Refining a minibinder against an Agrobacterium rubi hydrolase

The binder covered a surface of helices and loops on a hydrolase from Agrobacterium rubi, with a strongly charged stretch at one end and small hydrophobic side chains at the other. All structures and binding effects described here were computed, not measured at the bench.

Target sequence: MTSKIIFIDIDGVLFPVKDHVTPGNAVLLAERQSGFLDGLRFKPEAVALVVKLAELSGAKLVLSSNWRRIWGSDADGLMRKLVAEGLPAELWHVDWYLPVLGLKPRKFDEIADWIGDHSPCRALIIDDDPILRGKIQNIGIVVTDEYHGFGFQDYRAACEYFGIEVSA

Starting binder, 77 residues: SPEEEDVEQFIRDVIDIIITYSIKILEALAESPANGGGEDDRLNAAHEVFELSKQARYEILRAFFRLVLNLKRRAQQ

In silico complex, binder last:
């Protein structure tokens, strides 16, 4: 059985711009006291849809977010944050913490390296960057609206990619 | 007035954000090989510019919410 993988972003996907303006997040983002990232709350609806997608597809999650650059070598801390937001640890691939290739965003190269190390796999990228669509062939991509994040139409497209029927 | 100072600080913050990220974007484009990069290098540079632009937009939004919160606090005094 070919492994199924979801490369999942945070900003514009699980933590979209609309959620910057919730009362709790807006205060934290405005003040940015030490530790404020731990208090930020992701969009619950987006998280719930990703969890359901992972459960129905059997796909494992791999983090492609630039939050990896903020947390650096503290992968355990970031995993605790992801679990606290409602993404249980068992949904994540054992190699969930996609290695960064330097200080600059190289997301396509980082994903390609991961796939090369874990072939064969069937992979889907969920990201708000439309430029990834132009670079990636033979891999599925769902491009989210960065303001609303991962929504029901994105979930339907992701389910379709994995051959999962979702009622109209 | 204190409210005018808050607005002035917001304007300075936005200008600083624009300058900071414009420099980062220009640096990202300048590091792309002129004759040695392939399609992948151009797409990686475009992706980096997209991410820098997104970071700039988020910083501007955060500056705006700081202004709103400060103005609300003054109105409640």
């Amino acid at each position: 059985m070919t492994s199924k993988i979801i490369f999942i972003d945070i900003d514009g996907v699980l933590f979209p711009v609309k959620d910057h303006v919730t009362p709790g997040n807006a205060v934290l983002l405005a003040e940015r006291q030490s530790g404020f990232l731990d208090g930020l709350r992701f969009k619950p609806e987006a998280v719930a849809l990703v969890v359901k997608l992972a459960e129905l597809s059997g796909a494992k999650l791999v983090l492609s977010s630039n939050w990896r650059r903020i947390w650096g070598s503290d992968a355990d801390g970031l995993m605790r944050k992801l679990v606290a937001e409602g993404l249980p640890a068992e949904l994540w691939h054992v190699d969930w913490y996609l290695p960064v290739l330097g200080l600059k965003p190289r997301k396509f190269d980082e994903i390609a390296d991961w796939i090369g190390d874990h072939s064969p796999c069937r992979a889907l990228i969920i990201d708000d960057d439309p430029i990834l669509r132009g670079k990636i062939q033979n891999i599925g991509i769902v491009v989210t609206d960065e303001y609303h994040g991962f929504g029901f139409q994105d979930y339907r497209a992701a389910c379709e990619y994995f051959g999962i029927e979702v009622s109209a | 007035s204190p409210e005018e100072e808050d607005v002035e600080q917001f304007i300075r913050d936005v200008i600083d954000i624009i300058i900071t990220y414009s420099i980062k974007i220009l640096e990202a484009l300048a590091e792309s090989p002129a004759n040695g990069g392939g399609e992948d290098d151009r797409l990686n540079a475009a992706h980096e510019v997209f991410e820098l632009s997104k970071q700039a937009r988020y910083e501007i939004l955060r500056a705006f919410f700081r202004l709103v919160l400060n103005l609300k606090r003054r109105a409640q005094q």

The binder's second helix made nearly all the contacts, running from the target's K135, past the acidic D128 and D129, to V21 and V27. Each trial altered the baseline, meaning the best design so far.

Trial 1. E31R and R57M together were predicted to impair binding. The binder's E31, in its first helix, had formed a salt bridge with target K104, and R57, in the second helix, with target E146. The variant could not be placed reliably. Arginine would face a like charge and methionine has no charge to pair, so either might have been responsible.

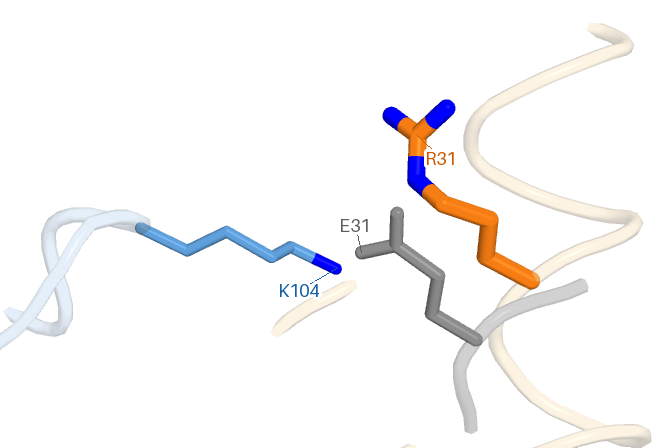
E31R near target K104, with the old side chain gray, the new one orange and target residues blue. These views use one predicted model apiece and draw its polar contacts as dashes; only those that persist from model to model count as bonds in the text.

Trial 2. With F50Y, K54T and R62L, predicted affinity fell. F50 had rested against target D128, D129 and P130, K54 had touched D11 and paired with D128, and R62 had lain against target L29. No dependable binding geometry emerged. Short, neutral threonine cannot replace lysine's salt bridge, one plausible cost among these replacements.

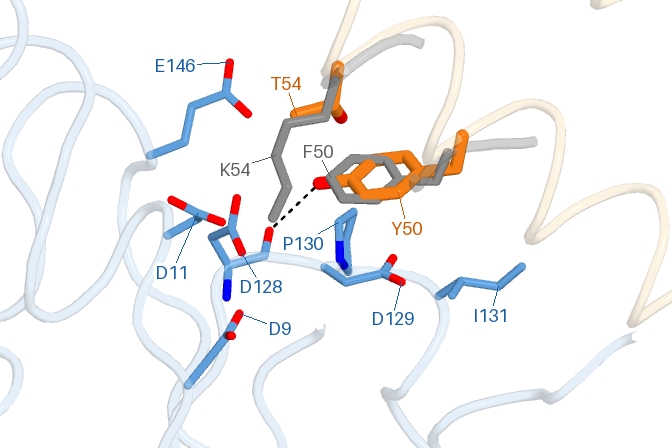
F50Y and K54T among target D11, D128, D129 and P130.

Trial 3. R62L alone also scored below the baseline. Leucine might have suited target L29 and relieved the repulsion between R62 and target R32, yet the model found no convincing complex. The position may need a longer reach or a polar group.

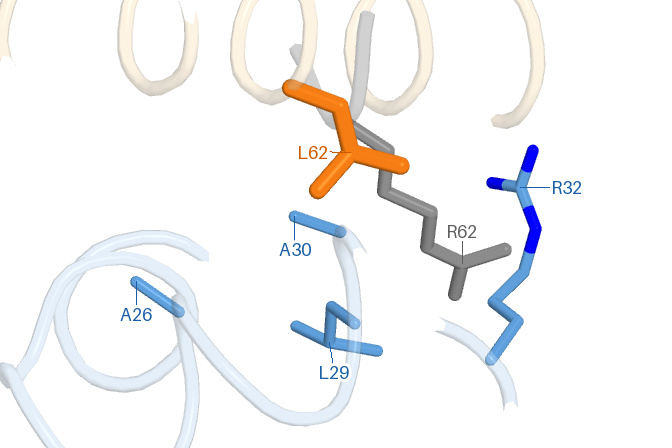
R62L beside target A26, L29, A30 and R32.

Trial 4. L69W was expected to reduce affinity. L69, toward the end of the second helix, had packed against target V27. With tryptophan, the binder's placement became uncertain, perhaps because the broad, rigid ring did not fit where leucine had.

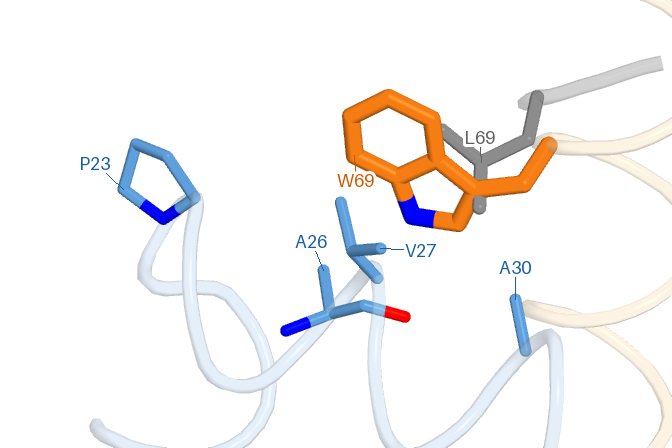
L69W near target P23, A26, V27 and A30.

Trial 5. The combination of L43A, E48Q and L69N was predicted to impair binding. The original side chains had touched target K135, K104 and V27, respectively, and the variant had no trustworthy pose. Alanine and asparagine offer less hydrophobic surface than leucine, and glutamine removed a negative charge beside a lysine, but these effects could not be separated.

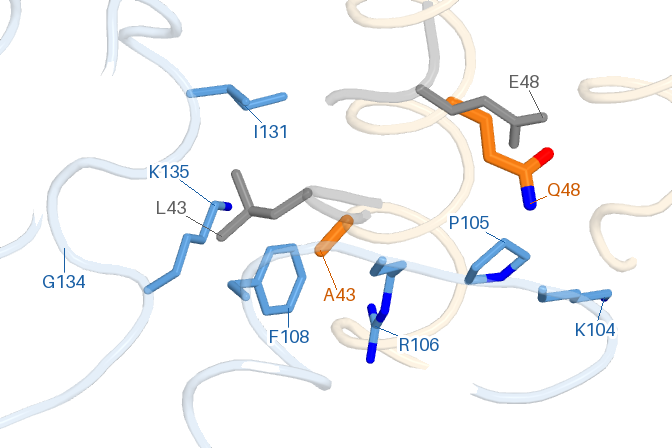
L43A and E48Q with target K104, F108, I131 and K135.

Trial 6. E31W left predicted affinity about level. The salt bridge to target K104 gave way to a glancing tryptophan contact, suggesting that this ion pair contributed little. Exposed salt bridges often gain little over contact with water. The starting design remained the baseline.

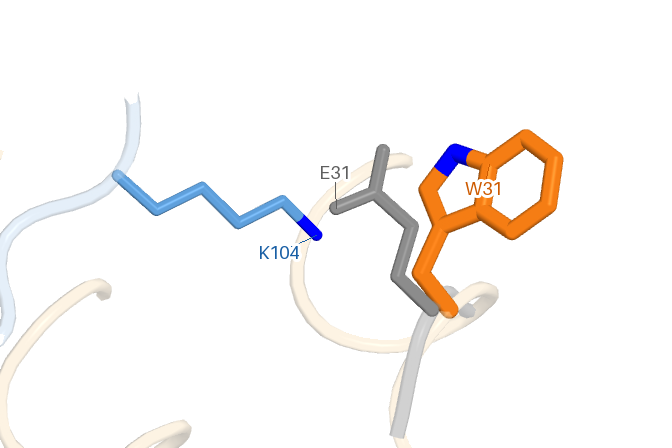
E31W next to target K104.

Trial 7. F65L scored far above the baseline. In the second helix, phenylalanine had leaned on target V21, whereas leucine settled against target A26 and L29. Farther away, binder F50 lost its contact with D128. The smaller, more flexible side chain probably fitted this hydrophobic patch better than a flat ring. F65L was carried forward.

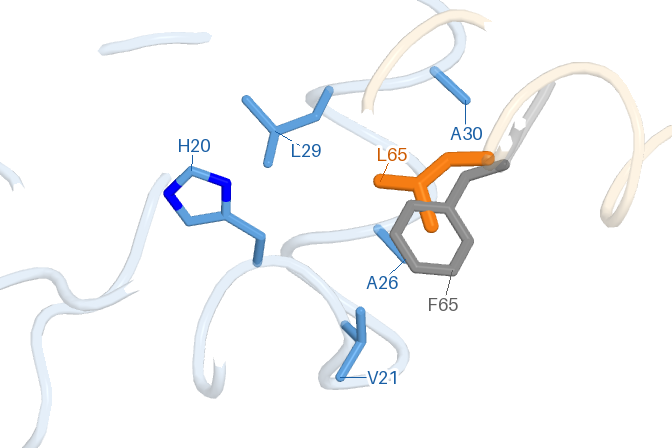
F65L among target H20, V21, A26, L29 and A30.

Trial 8. Predicted affinity fell sharply with R57M, L65V and L69S. In the new baseline, R57 paired with target E146, L65 touched target A26 and L29, and L69 lay against the target's E31. No reliable complex was obtained. Losing a charge while shortening both leucines probably removed too much, and valine and serine also favor helices less than leucine does.

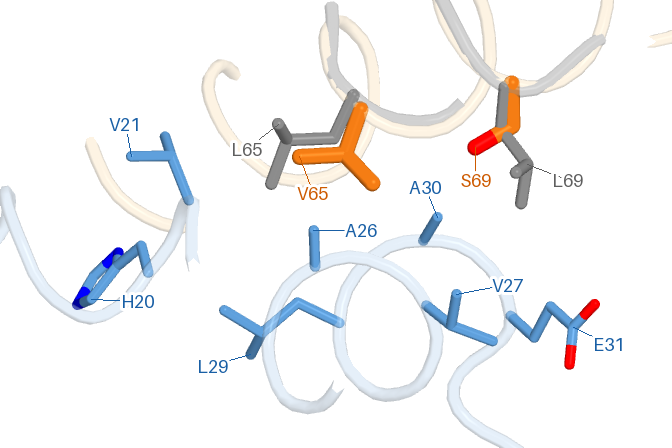
L65V and L69S, overlaid on the baseline, near target A26, V27, L29 and E31.

Trial 9. L43Q, Y58A and E59P were together expected to reduce affinity greatly. L43 had packed against target K135, Y58 had covered D11, V17 and H20, and E59 had formed a salt bridge with R32. The model could not position the variant with confidence. Alanine stripped away a broad aromatic surface, and proline, lacking a backbone amide hydrogen, may have disrupted the binding helix.

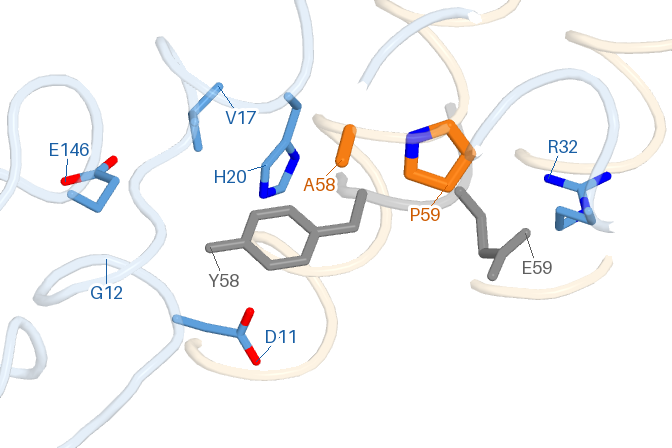
Y58A and E59P with target D11, V17, H20 and R32.

Trial 10. The pair R57D and L61V scored far below the baseline. R57 had supplied the counter-charge to target E146, and L61 had rested on H20. The resulting pose was unreliable. Aspartate could turn attraction into repulsion, while valine might fall short of H20. Every variant lacking R57 had fared worse, although each carried other replacements too.

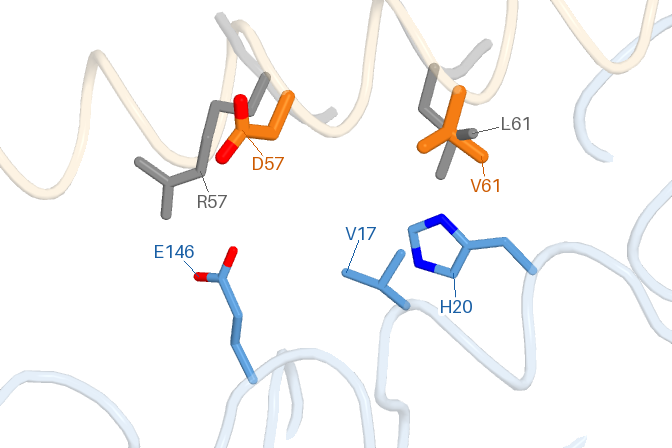
R57D and L61V near target V17, H20 and E146.

Trial 11. E8L with R62H was predicted to improve binding. Position 8, in the first helix, had no consistent target contact before or after. H62 kept arginine's packing against target L29 and R32 and added hydrogen bonds to H20 and R32. Being mostly neutral, histidine plausibly eased repulsion while retaining the polarity that leucine lacked.

Elsewhere, binder Y58 gained a hydrogen bond to target E146, R66 gained one to the A30 backbone, and F50 regained D128. E51 no longer sat close to the like-charged D129, while L65 lost target L29. Neither replacement was tested alone, and both entered the baseline.

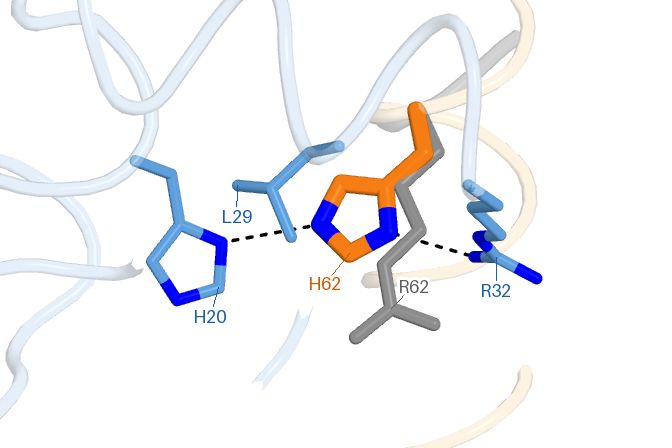
R62H beside target H20, L29 and R32.

Trial 12. E51N, L61R and L65F brought a large fall in predicted affinity. E51 had touched target P105, L61 had touched H20, and L65 had touched A26. The variant's placement was too uncertain to read new contacts. Restoring phenylalanine reversed the favorable change of trial 7, a likely contributor, though the other replacements may have added to the loss.

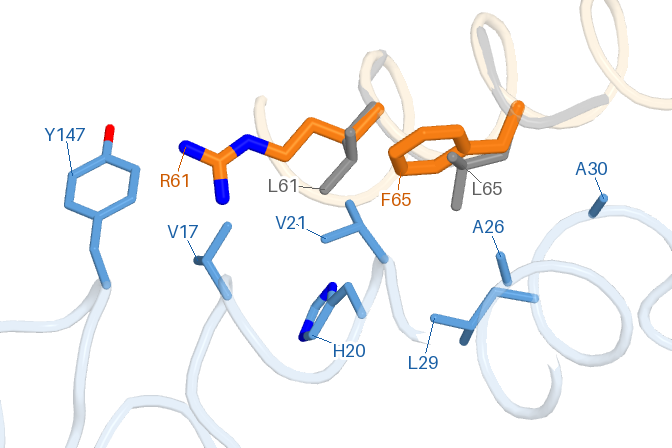
L61R and L65F, overlaid on the baseline, near target H20, V21, A26 and L29.

Trial 13. Predicted affinity rose with L29I, P33V and H62Y. Binder positions 29 and 33, in the first helix, made no lasting target contact in either design. Y62 gave up the hydrogen bond to target R32, but kept the one to H20 and packed against H20 as well as L29 and R32. Binder L65 gained target A30, although like charges came close again, with E51 near target D129 and R66 near target R32.

The larger polar ring may have filled the site better, or replacing proline may have steadied the first helix. All three replacements were kept, with their individual contributions unresolved.

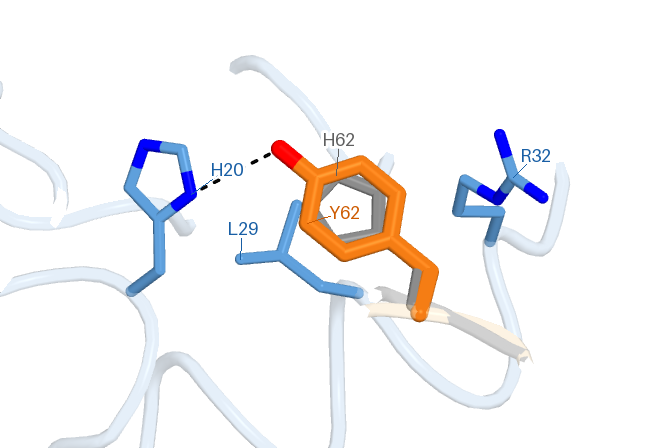
H62Y with target H20, L29 and R32.

Trial 14. H47E scored about the same as the baseline. Histidine, in the second helix, had packed against target P105, K107 and F108 and hydrogen-bonded to D129. Glutamate instead touched R106, accepted backbone hydrogen bonds from K107 and F108, and formed a salt bridge with K135. Binder N44 gained contacts with R106 and K135, while L43 lost F108 and F50 lost D128. Gains and losses apparently balanced, and H47 stayed.

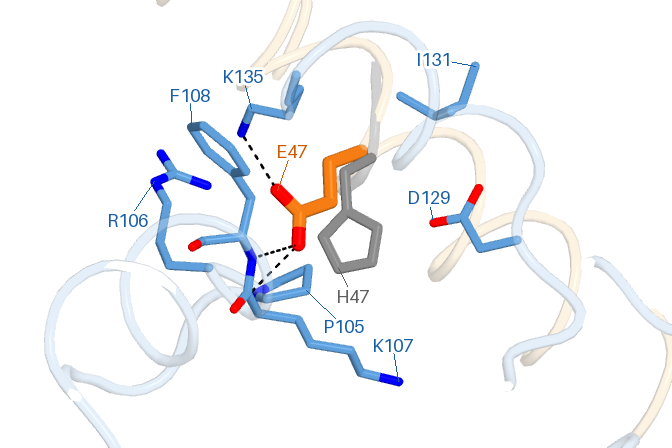
H47E among target R106, K107, F108, D129 and K135.

Trial 15. E31M made no appreciable difference to predicted affinity. Methionine lost the salt bridge to target K104 and found no steady contact in its place. As with tryptophan, this suggested that the ion pair was dispensable. The baseline kept E31.

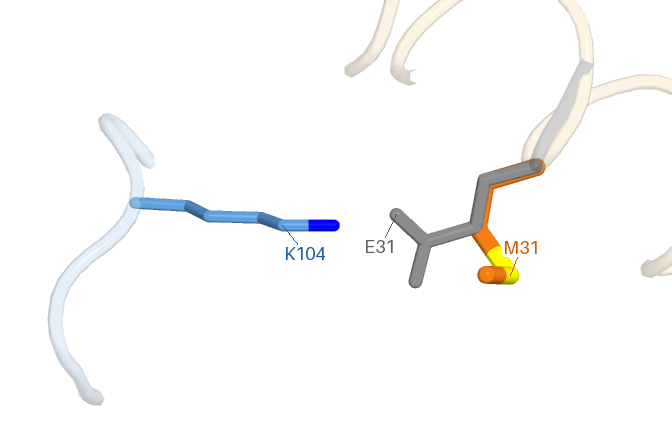
E31M near target K104.

The best design came from trial 13 and carried E8L, L29I, P33V, R62Y and F65L. It scored far above the starting binder, with a confidently predicted interface.

Final sequence: SPEEEDVLQFIRDVIDIIITYSIKILEAIAESVANGGGEDDRLNAAHEVFELSKQARYEILYAFLRLVLNLKRRAQQ

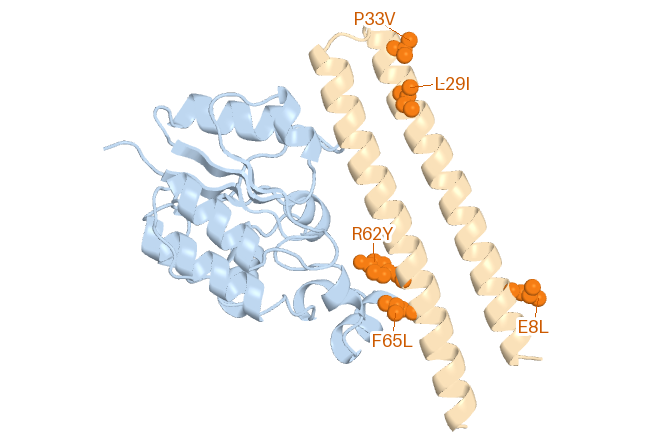
The final complex, with the target pale blue, the binder pale orange and side chains that differ from the start as orange spheres.

For this target, the predictions favored a long helix with hydrophobic side chains at one end and complementary charges in the middle. The clearest preference was leucine over phenylalanine at binder position 65, against target A26 and A30. Position 62 appeared to suit a ring that could hydrogen-bond to target H20, as histidine and tyrosine did, though both arrived with other replacements. Leucine at 62 and tryptophan at 69 each lowered predicted affinity and are best avoided.

The final model also rested on salt bridges from binder K54, R57 and E59 to target D128, E146 and R32, respectively, and on packing by binder L43, F50, Y58, L61 and L69. Apart from L69, these were changed only in combinations, so the case for keeping each was indirect. Those combinations argued against shrinking the packing side chains, removing or reversing the paired charges, and putting proline in the binding helix. There was more freedom at position 47, where histidine and glutamate scored alike, and at binder position 31, which tolerated large neutral side chains.